Researcher: The binder covers a largely helical, hydrophobic patch on an SCP-2 sterol transfer family protein from Oscillospiraceae. The target sequence is: MTFQEVFEEIKSMFLKADVSEIKEHLAFQFNMTGEGAGTFYAEIKDGKVIVEPYSYNDRDVQFTCSADTLLKIAKGKMNPITAFTFGKLKIDGALEKALVLQKMI

The binder is a nanobody, numbered sequentially along its chain rather than by an antibody scheme. It starts as: QVQLVQSGGGLVQAGGSLRLSCAASVRISSLFVIGWYRQAPGKQRELVADIILDRITEYADSGKGRFTISRDNAKNTVYLQMNRLKPEDTAVYYCHAAGRRPSEGQAWGQGTQVTVSS

A model of the two together, with the target as the first chain:
């Protein structure tokens, strides 16, 4: 899959999340590696999810993994904590805020 | 570096119970995650249960309803209570923890054998 194809699939999944109860402004950067590599961000602002194929310089958390790993996590086929434990998912920044990823999938 | 010392385990008949313990060298509240993995012969190491940010418990489907993770923060210790054990629960059980900062890394306990006989 190309970056654009992976990005659009991930974006559609993230946009389905109900984050209306989240009042905090949060920004997450995703650095995908391997086939379909590229960077995008997800942002929670005013109880809404924004997903764009750009970097976010002032992010709270940065994730690095293969596009395949990210797709599996987003589809509920791979546990993100397990992916972190075995090195398939690198997490940098405020780990406390990374819990939002689990709530969005 | 976090250090993890496990105790418990052993041989038990099917239907029986065991409690595993894991003492950490730091406060549980200072960890991003602490919990239990297991590895059966010929299989990959898999999650059993964990506690995330000293708040959120998570359980793998294989032990859900039979296994309970808990902690004693005064002793920096987490427990896995395993009830109604089945032969398929036979594995080496590993305690795992990760610090809240990437520089703090991850740690594994030494492993303990759990064997469930029929």
């Amino acid at each position: 899959m190309t970056f654009q194809e992976v990005f659009e699939e991930i974006k559609s999944m993230f946009l389905k999340a109900d984050v209306s109860e989240i009042k905090e402004h949060l920004a997450f950067q995703f650095n995908m590696t391997g086939e379909g590599a590229g960077t995008f961000y997800a942002e929670i602002k005013d109880g809404k999810v924004i997903v764009e194929p750009y970097s976010y310089n002032d992010r709270d958390v940065q994730f690095t993994c293969s596009a395949d790993t990210l797709l599996k996590i987003a589809k509920g086929k791979m546990n993100p904590i397990t992916a972190f434990t075995f090195g398939k998912l690198k997490i940098d920044g405020a780990l406390e805020k990374a819990l939002v990823l689990q709530k969005m999938i | 570096q976090v250090q993890l010392v496990q105790s418990g385990g052993g041989l038990v008949q099917a239907g029986g119970s065991l409690r595993l313990s894991c003492a950490a060298s730091v406060r549980i509240s200072s960890l991003f995650v602490i919990g239990w993995y297991r590895q059966a012969p010929g299989k990959q190491r898999e999650l059993v249960a964990d506690i995330i940010l000293d708040r959120i418990t998570e359980y793998a489907d294989s032990g859900k309803g039979r296994f309970t993770i808990s902690r004693d923060n005064a002793k920096n210790t987490v427990y896995l209570q395993m009830n109604r054990l089945k032969p398929e629960d036979t594995a080496v059980y590993y305690c795992h923890a990760a610090g809240r900062r990437p520089s703090e890394g991850q740690a594994w306990g030494q492993g303990t054998q759990v064997t469930v006989s029929s």

How do the two meet?

Modeller: Every structure and binding effect here is computed, not measured. The nanobody's CDR loops lie against target Ile81, Phe84, Thr85, Leu95, Glu96 and Leu99 and reach loop residue Asn79. Its framework residues Tyr37, Arg45 and Trp108 cover target Phe86. Each design is compared with its parent, the best design up to that point.

Researcher: Take I56V/E58D, in CDR2. Binder Ile56 rests on target Leu99, and Glu58 hydrogen-bonds to target Asn79.

Modeller: This is predicted to bind better and becomes the parent. Asp58 keeps the hydrogen bond, while Val56 only grazes Leu99. Binder Phe32 gains target Ile91, and Leu53 gains target Leu95. The shorter side chains may let the loops settle closer, though neither substitution can be credited alone.

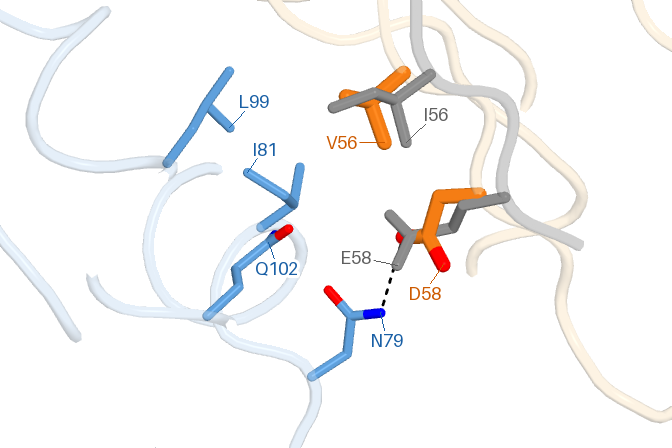
E58D and I56V near target Asn79, Ile81, Leu99 and Gln102, with old side chains gray, new ones orange and target residues blue. Throughout, dashed lines are the polar contacts of just the one model drawn; a bond that most other predictions lack is treated as absent in the text.

Researcher: What about D58I/Q106N? Binder Asp58 bonds to target Asn79. Gln106, in CDR3, touches target Phe84 and Thr85 and hydrogen-bonds to the Thr85 backbone.

Modeller: It is predicted to bind worse. Ile58 meets target Ile81 but cannot hydrogen-bond through its side chain. Asn106 keeps the backbone bond without the surrounding packing, and binder Phe32 loses Ile81. Either substitution could be responsible.

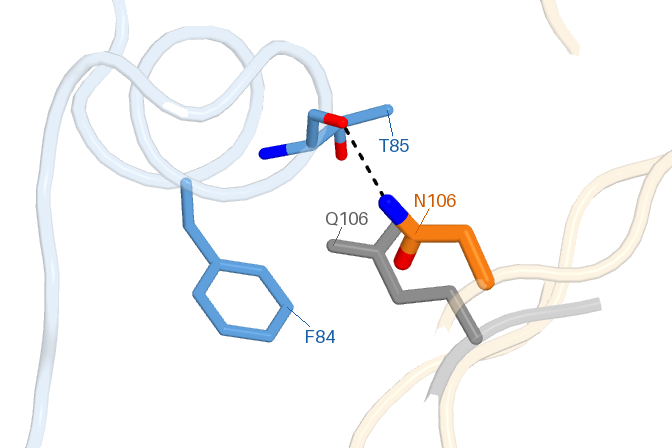
Q106N beside target Phe84 and Thr85.

Researcher: And H96W/P102R, in CDR3? Binder His96 sits against target Thr85, and Pro102 just brushes target Asp92.

Modeller: The pair is predicted to be very damaging. Yet Trp96 reaches target Ile81, Phe84 and Thr85, and Arg102 forms a salt bridge with Asp92. The contacts don't explain this, though a bulky indole or the loss of a rigid proline might disturb the loop.

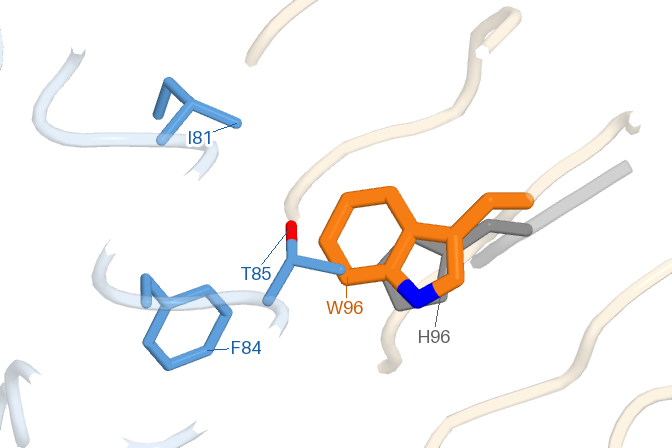
H96W with target Ile81, Phe84 and Thr85.

Researcher: In L53V/A98P, binder Leu53 starts out spanning target Leu95, Glu96 and Leu99, while Ala98 contacts target Phe84.

Modeller: That design is predicted to bind far worse, with no reliable placement on the target. Valine may be too short to span that surface, and proline could distort the CDR3 backbone.

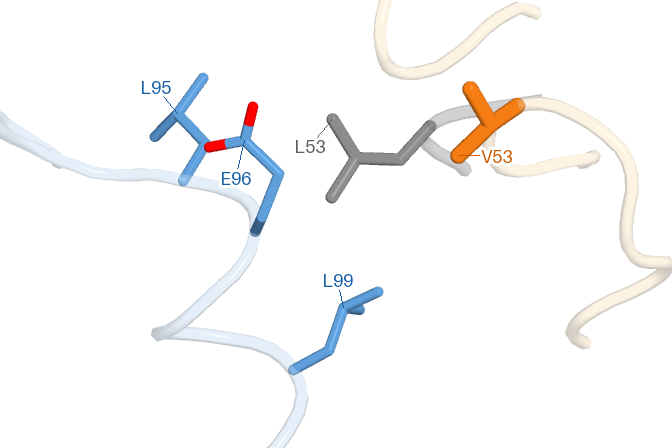
L53V laid onto the parent's pose, near target Leu95, Glu96 and Leu99.

Researcher: How does D58E/A98E fare? Binder Asp58 is the partner of target Asn79, and Ala98 faces target Phe84.

Modeller: It is predicted to bind far worse, and its bound position is uncertain. The starting design accommodates Glu58, so I suspect Glu98, which would put a larger, charged group against an aromatic ring.

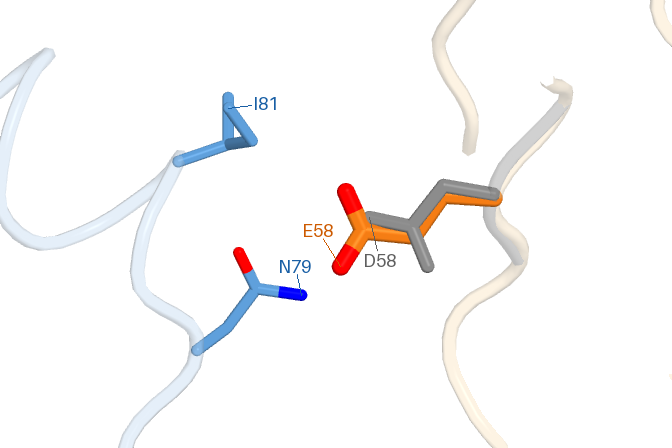
D58E overlaid on the parent's pose, with target Asn79 and Ile81.

Researcher: Consider F32Y/V56T. Binder Phe32, in CDR1, nestles among target Ile81, Phe84, Ile91 and Leu95. Val56 skims target Leu99.

Modeller: These substitutions are predicted to be strongly damaging, and no dependable complex emerges. Both add a hydroxyl near nonpolar side chains. Burying one without a partner is costly, which may matter more at the enclosed position 32.

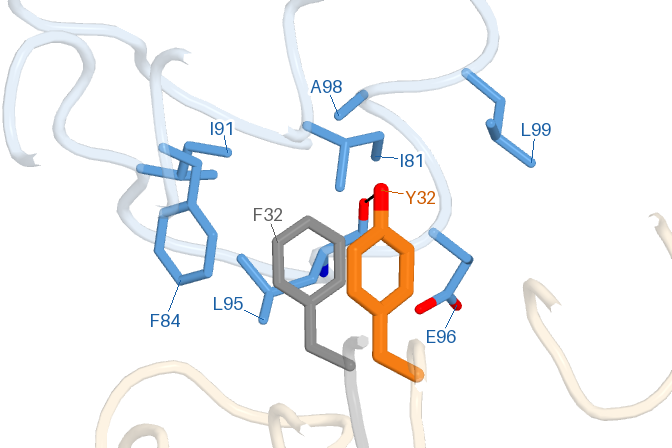
F32Y amid target Ile81, Phe84, Ile91, Leu95, Glu96, Ala98 and Leu99.

Researcher: What happens with L53S/Q106T? Binder Leu53 covers target Leu95, Glu96 and Leu99, and Gln106 lies along target Phe84 and Thr85, bonding to the latter's backbone.

Modeller: It is predicted to bind far worse, with no trustworthy arrangement to inspect. Serine probably leaves the target's leucines uncovered, and threonine may lack glutamine's reach.

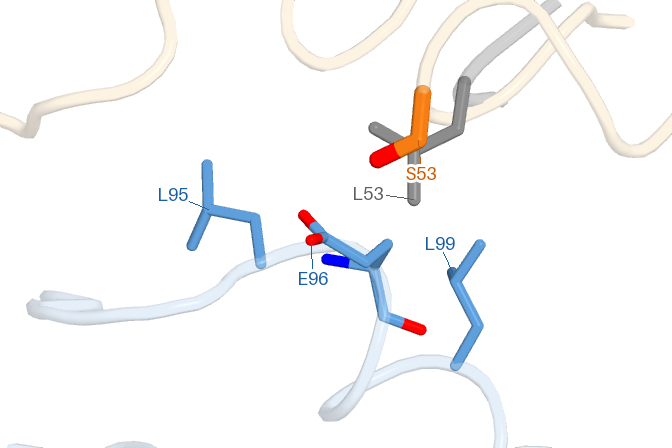
L53S facing target Leu95, Glu96 and Leu99.

Researcher: Then V33L/Q106N? Binder Val33, in CDR1, lightly touches target Ile81 and Phe84. Gln106 has its packing against Phe84 and Thr85, plus the backbone bond.

Modeller: This one is predicted to bind worse. Leu33 meets Phe84 and binder Ile52 gains target Leu99, but Phe32 loses Ile81 and Asp58 loses its bond to target Asn79. Asn106 again keeps only the backbone bond. That recurring pattern suggests glutamine's extra length is useful, although the substitution never appears alone.

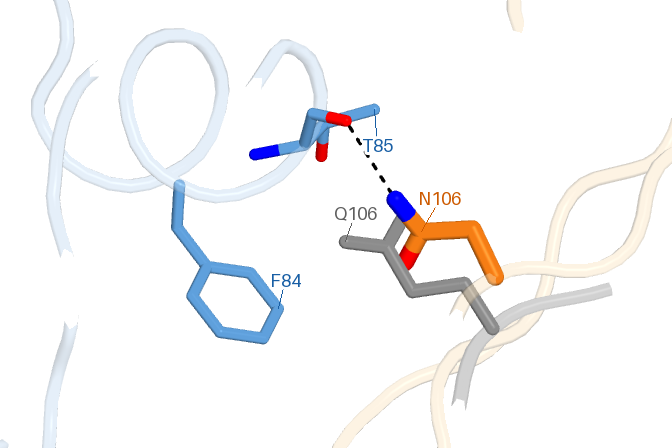
Q106N next to target Phe84 and Thr85.

Researcher: Take I52M/Q106Y. Binder Ile52, in CDR2, leans on target Ile81, and Gln106 adjoins target Phe84 and Thr85.

Modeller: The combination is predicted to be very damaging, and the binder finds no convincing position. Methionine is more flexible than isoleucine, and a tyrosine ring may not fit where a slender amide does. Either could spoil the fit.

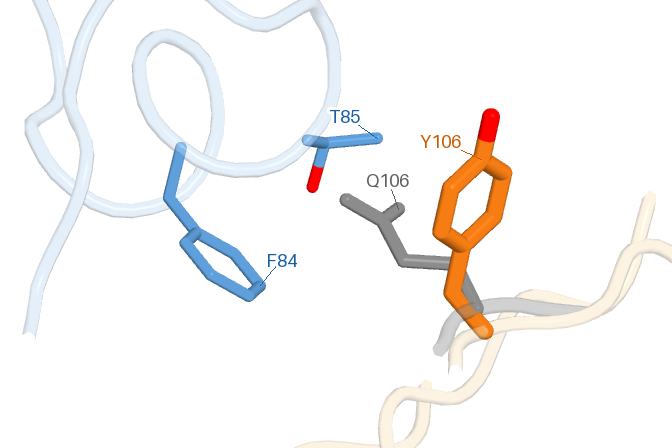
Q106Y superimposed on the parent's pose, by target Phe84 and Thr85.

Researcher: And I52N/R100V? Binder Ile52 contacts target Ile81. Arg100, in CDR3, lies across target Leu95 and forms a salt bridge with target Glu96.

Modeller: It is predicted to bind far worse, again without a credible bound structure. Asparagine would bring a polar group to a hydrophobic contact, and valine cannot pair with a glutamate. Both are plausible costs.

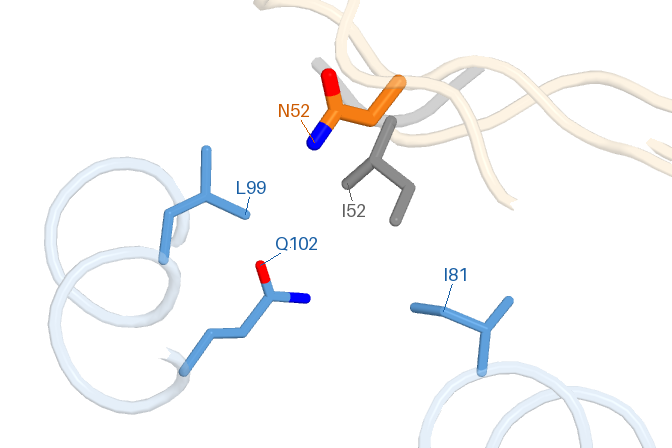
I52N placed on the parent's pose, with target Ile81, Leu99 and Gln102.

Researcher: What of D50S/R55K, in CDR2? Binder Asp50 grazes target Ile81, and Arg55 makes only faint contact with target Glu96 and Leu99.

Modeller: The pair is predicted to be advantageous, so this becomes the parent. Ser50 still only grazes Ile81, and Lys55 has no persistent target contact. Ile81 now meets binder Val33 instead of Phe32. Removing a charge beside this hydrophobic residue may help, but the contacts don't settle the cause.

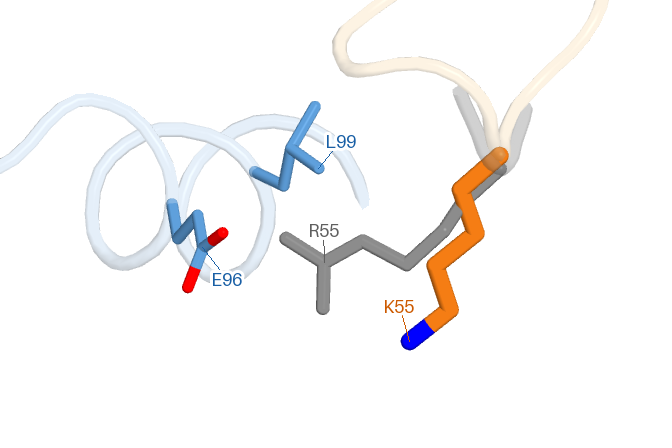
R55K near target Glu96 and Leu99.

Researcher: On that parent, consider I52L/L53A. Binder Ile52 touches target Ile81, and Leu53 stretches over target Leu95, Glu96 and Leu99.

Modeller: It is predicted to bind far worse. Leu52 reaches Ile81 and Leu99, but Ala53 retains just a glancing contact with Leu99. Binder Asp58 gains Ile81 as Val33 loses it. As with valine and serine, a smaller residue at 53 probably leaves too much of the helix uncovered.

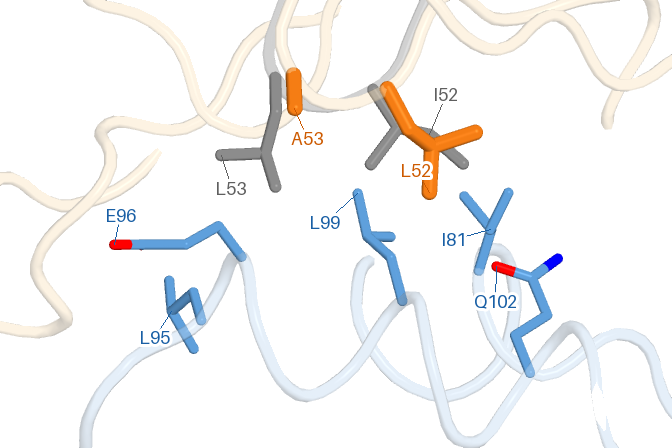
I52L and L53A with target Ile81, Leu95, Glu96, Leu99 and Gln102.

Researcher: How about D58E/A98N? Binder Asp58 bonds to target Asn79, and Ala98 abuts target Phe84.

Modeller: That is predicted to be strongly damaging, even though Glu58 hydrogen-bonds to both Asn79 and target Gln102. Asn98 still touches Phe84, while binder Val33 loses target Ile81. Together with the proline and glutamate designs, this suggests that position 98 suits something small and nonpolar, like alanine.

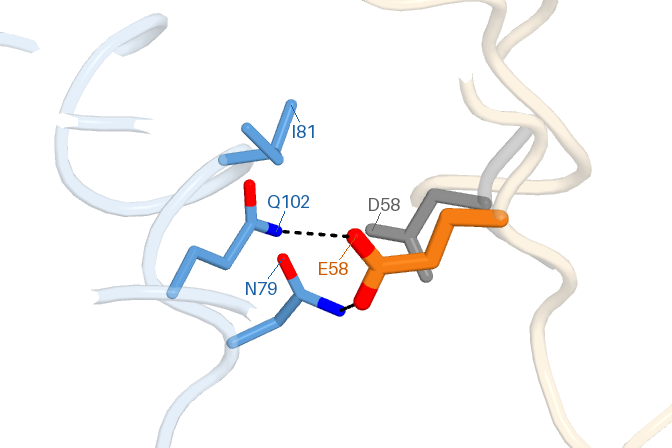
D58E among target Asn79, Ile81 and Gln102.

Researcher: And F32Y/R100K? Binder Phe32 sits against target Phe84, Ile91 and Leu95. Arg100 covers Leu95 and pairs with target Glu96.

Modeller: The design is predicted to bind far worse. Tyr32 keeps the same neighbours, but Lys100 loses the salt bridge and hardly reaches Leu95. Binder Val33 also loses target Ile81. Lysine's charge apparently cannot stand in for arginine's reach and flat tip, though the tyrosine hydroxyl may share the blame.

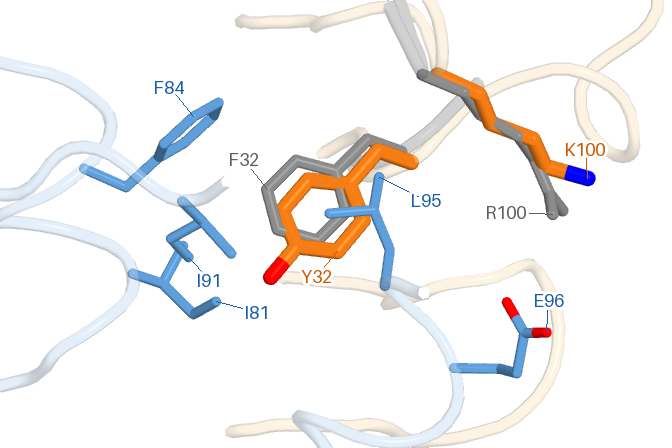
F32Y and R100K alongside target Ile81, Phe84, Ile91, Leu95 and Glu96.

Researcher: What does L53I/D58S do? Binder Leu53 contacts target Leu95, Glu96 and Leu99, and Asp58 hydrogen-bonds to target Asn79.

Modeller: It is predicted to bind worse. Ile53 touches the same residues and Ser58 keeps the bond, so the contacts offer no explanation. Side-chain shape or hydrogen-bond strength may matter here.

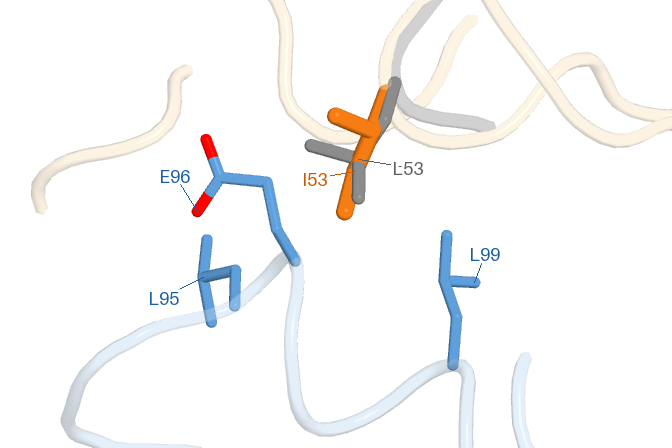
L53I against target Leu95, Glu96 and Leu99.

Researcher: Take F32V/D58N. Binder Phe32 meets target Phe84, Ile91 and Leu95, with Asp58 bonded to target Asn79.

Modeller: Together they are predicted to be very damaging. Val32 keeps only Leu95. Asn58 drops the bond and merely brushes target Ile81 and Gln102, and binder Val33 loses Ile81. Valine probably underfills the space the ring occupies, and an amide may be a poorer partner for Asn79 than a carboxylate.

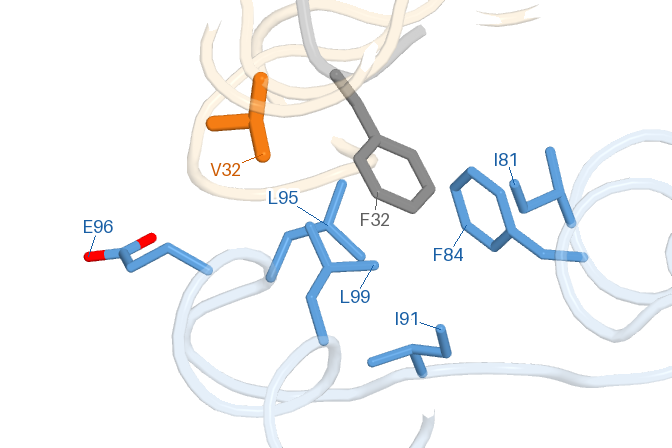
F32V surrounded by target Ile81, Phe84, Ile91, Leu95, Glu96 and Leu99.

Researcher: And D58L/H96P? Binder Asp58 has its bond to target Asn79, and His96 rests on target Thr85.

Modeller: This is predicted to bind far worse. Leu58 trades the bond for contact with target Ile81, while Pro96 still touches Thr85. Binder Tyr37 switches its hydrogen bond from Thr85 to target Thr82, Val33 moves from Ile81 to target Phe84, and Arg100 loses its salt bridge. Such widespread changes suggest a shifted binder, perhaps because proline disrupts the strand entering CDR3.

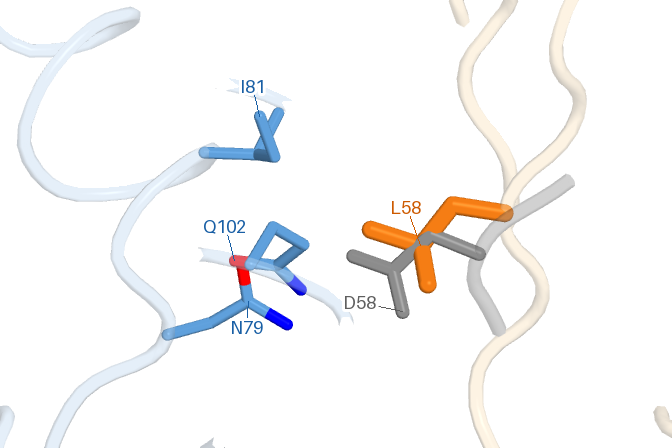
D58L near target Asn79, Ile81 and Gln102.

Researcher: What about F32S/V33I? Binder Phe32 lies among target Phe84, Ile91 and Leu95, and Val33 touches target Ile81.

Modeller: It is predicted to bind far worse. Ser32 only skims Leu95. Ile33 contacts Phe84 and Leu95 instead of Ile81, and binder Arg100 loses its salt bridge to target Glu96. A slightly larger neighbour apparently cannot make up for the missing ring.

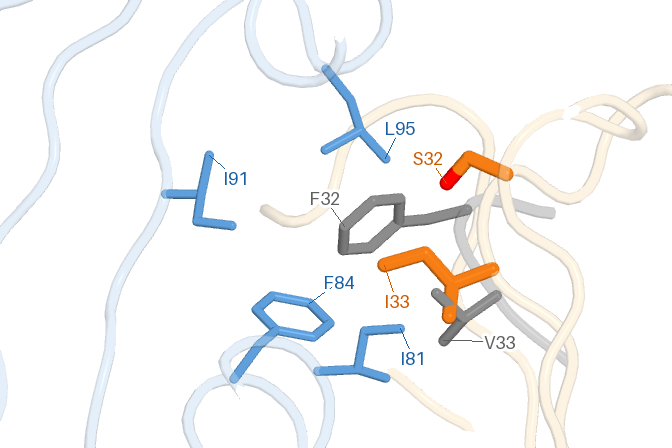
F32S and V33I with target Ile81, Phe84, Ile91 and Leu95.

Researcher: Which design comes out best overall?

Modeller: The one carrying D50S/R55K/I56V/E58D, which is predicted to bind better than the start and has a well-defined modelled interface. Its sequence is: QVQLVQSGGGLVQAGGSLRLSCAASVRISSLFVIGWYRQAPGKQRELVASIILDKVTDYADSGKGRFTISRDNAKNTVYLQMNRLKPEDTAVYYCHAAGRRPSEGQAWGQGTQVTVSS

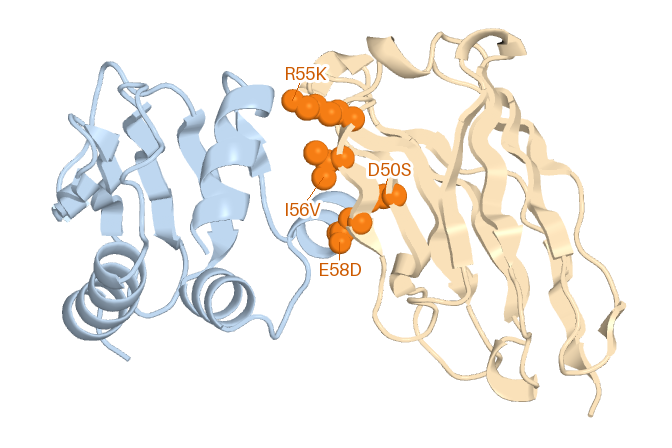
The whole final complex, with the target pale blue, the binder pale orange and side chains that differ from the start as orange spheres.

Researcher: So what does this target want from a binder?

Modeller: The predictions favor close hydrophobic coverage with polar contacts at its edges. Binder Phe32 supplies a plain aromatic ring for target Phe84, Ile91 and Leu95, and Leu53 spans target Leu95, Glu96 and Leu99. Aliphatic Val33 and Ile52 cover target Ile81, and small Ala98 fits against Phe84. Binder His96 and Gln106 meet target Thr85, which also hydrogen-bonds to Tyr37, while Tyr37, Arg45 and Trp108 cover target Phe86. At the edges, the predictions favor binder Asp58 for target Asn79 and Arg100 for target Glu96.

The predicted gains come from modest trimming at peripheral CDR2 positions. The models argue against shrinking binder residues 32 or 53, adding polarity at 32, 52 or 98, putting proline at 96 or 98, bulky rings at 96 or 106, or hydrophobic side chains at 58. Since the substitutions come in pairs, each of these preferences remains an inference.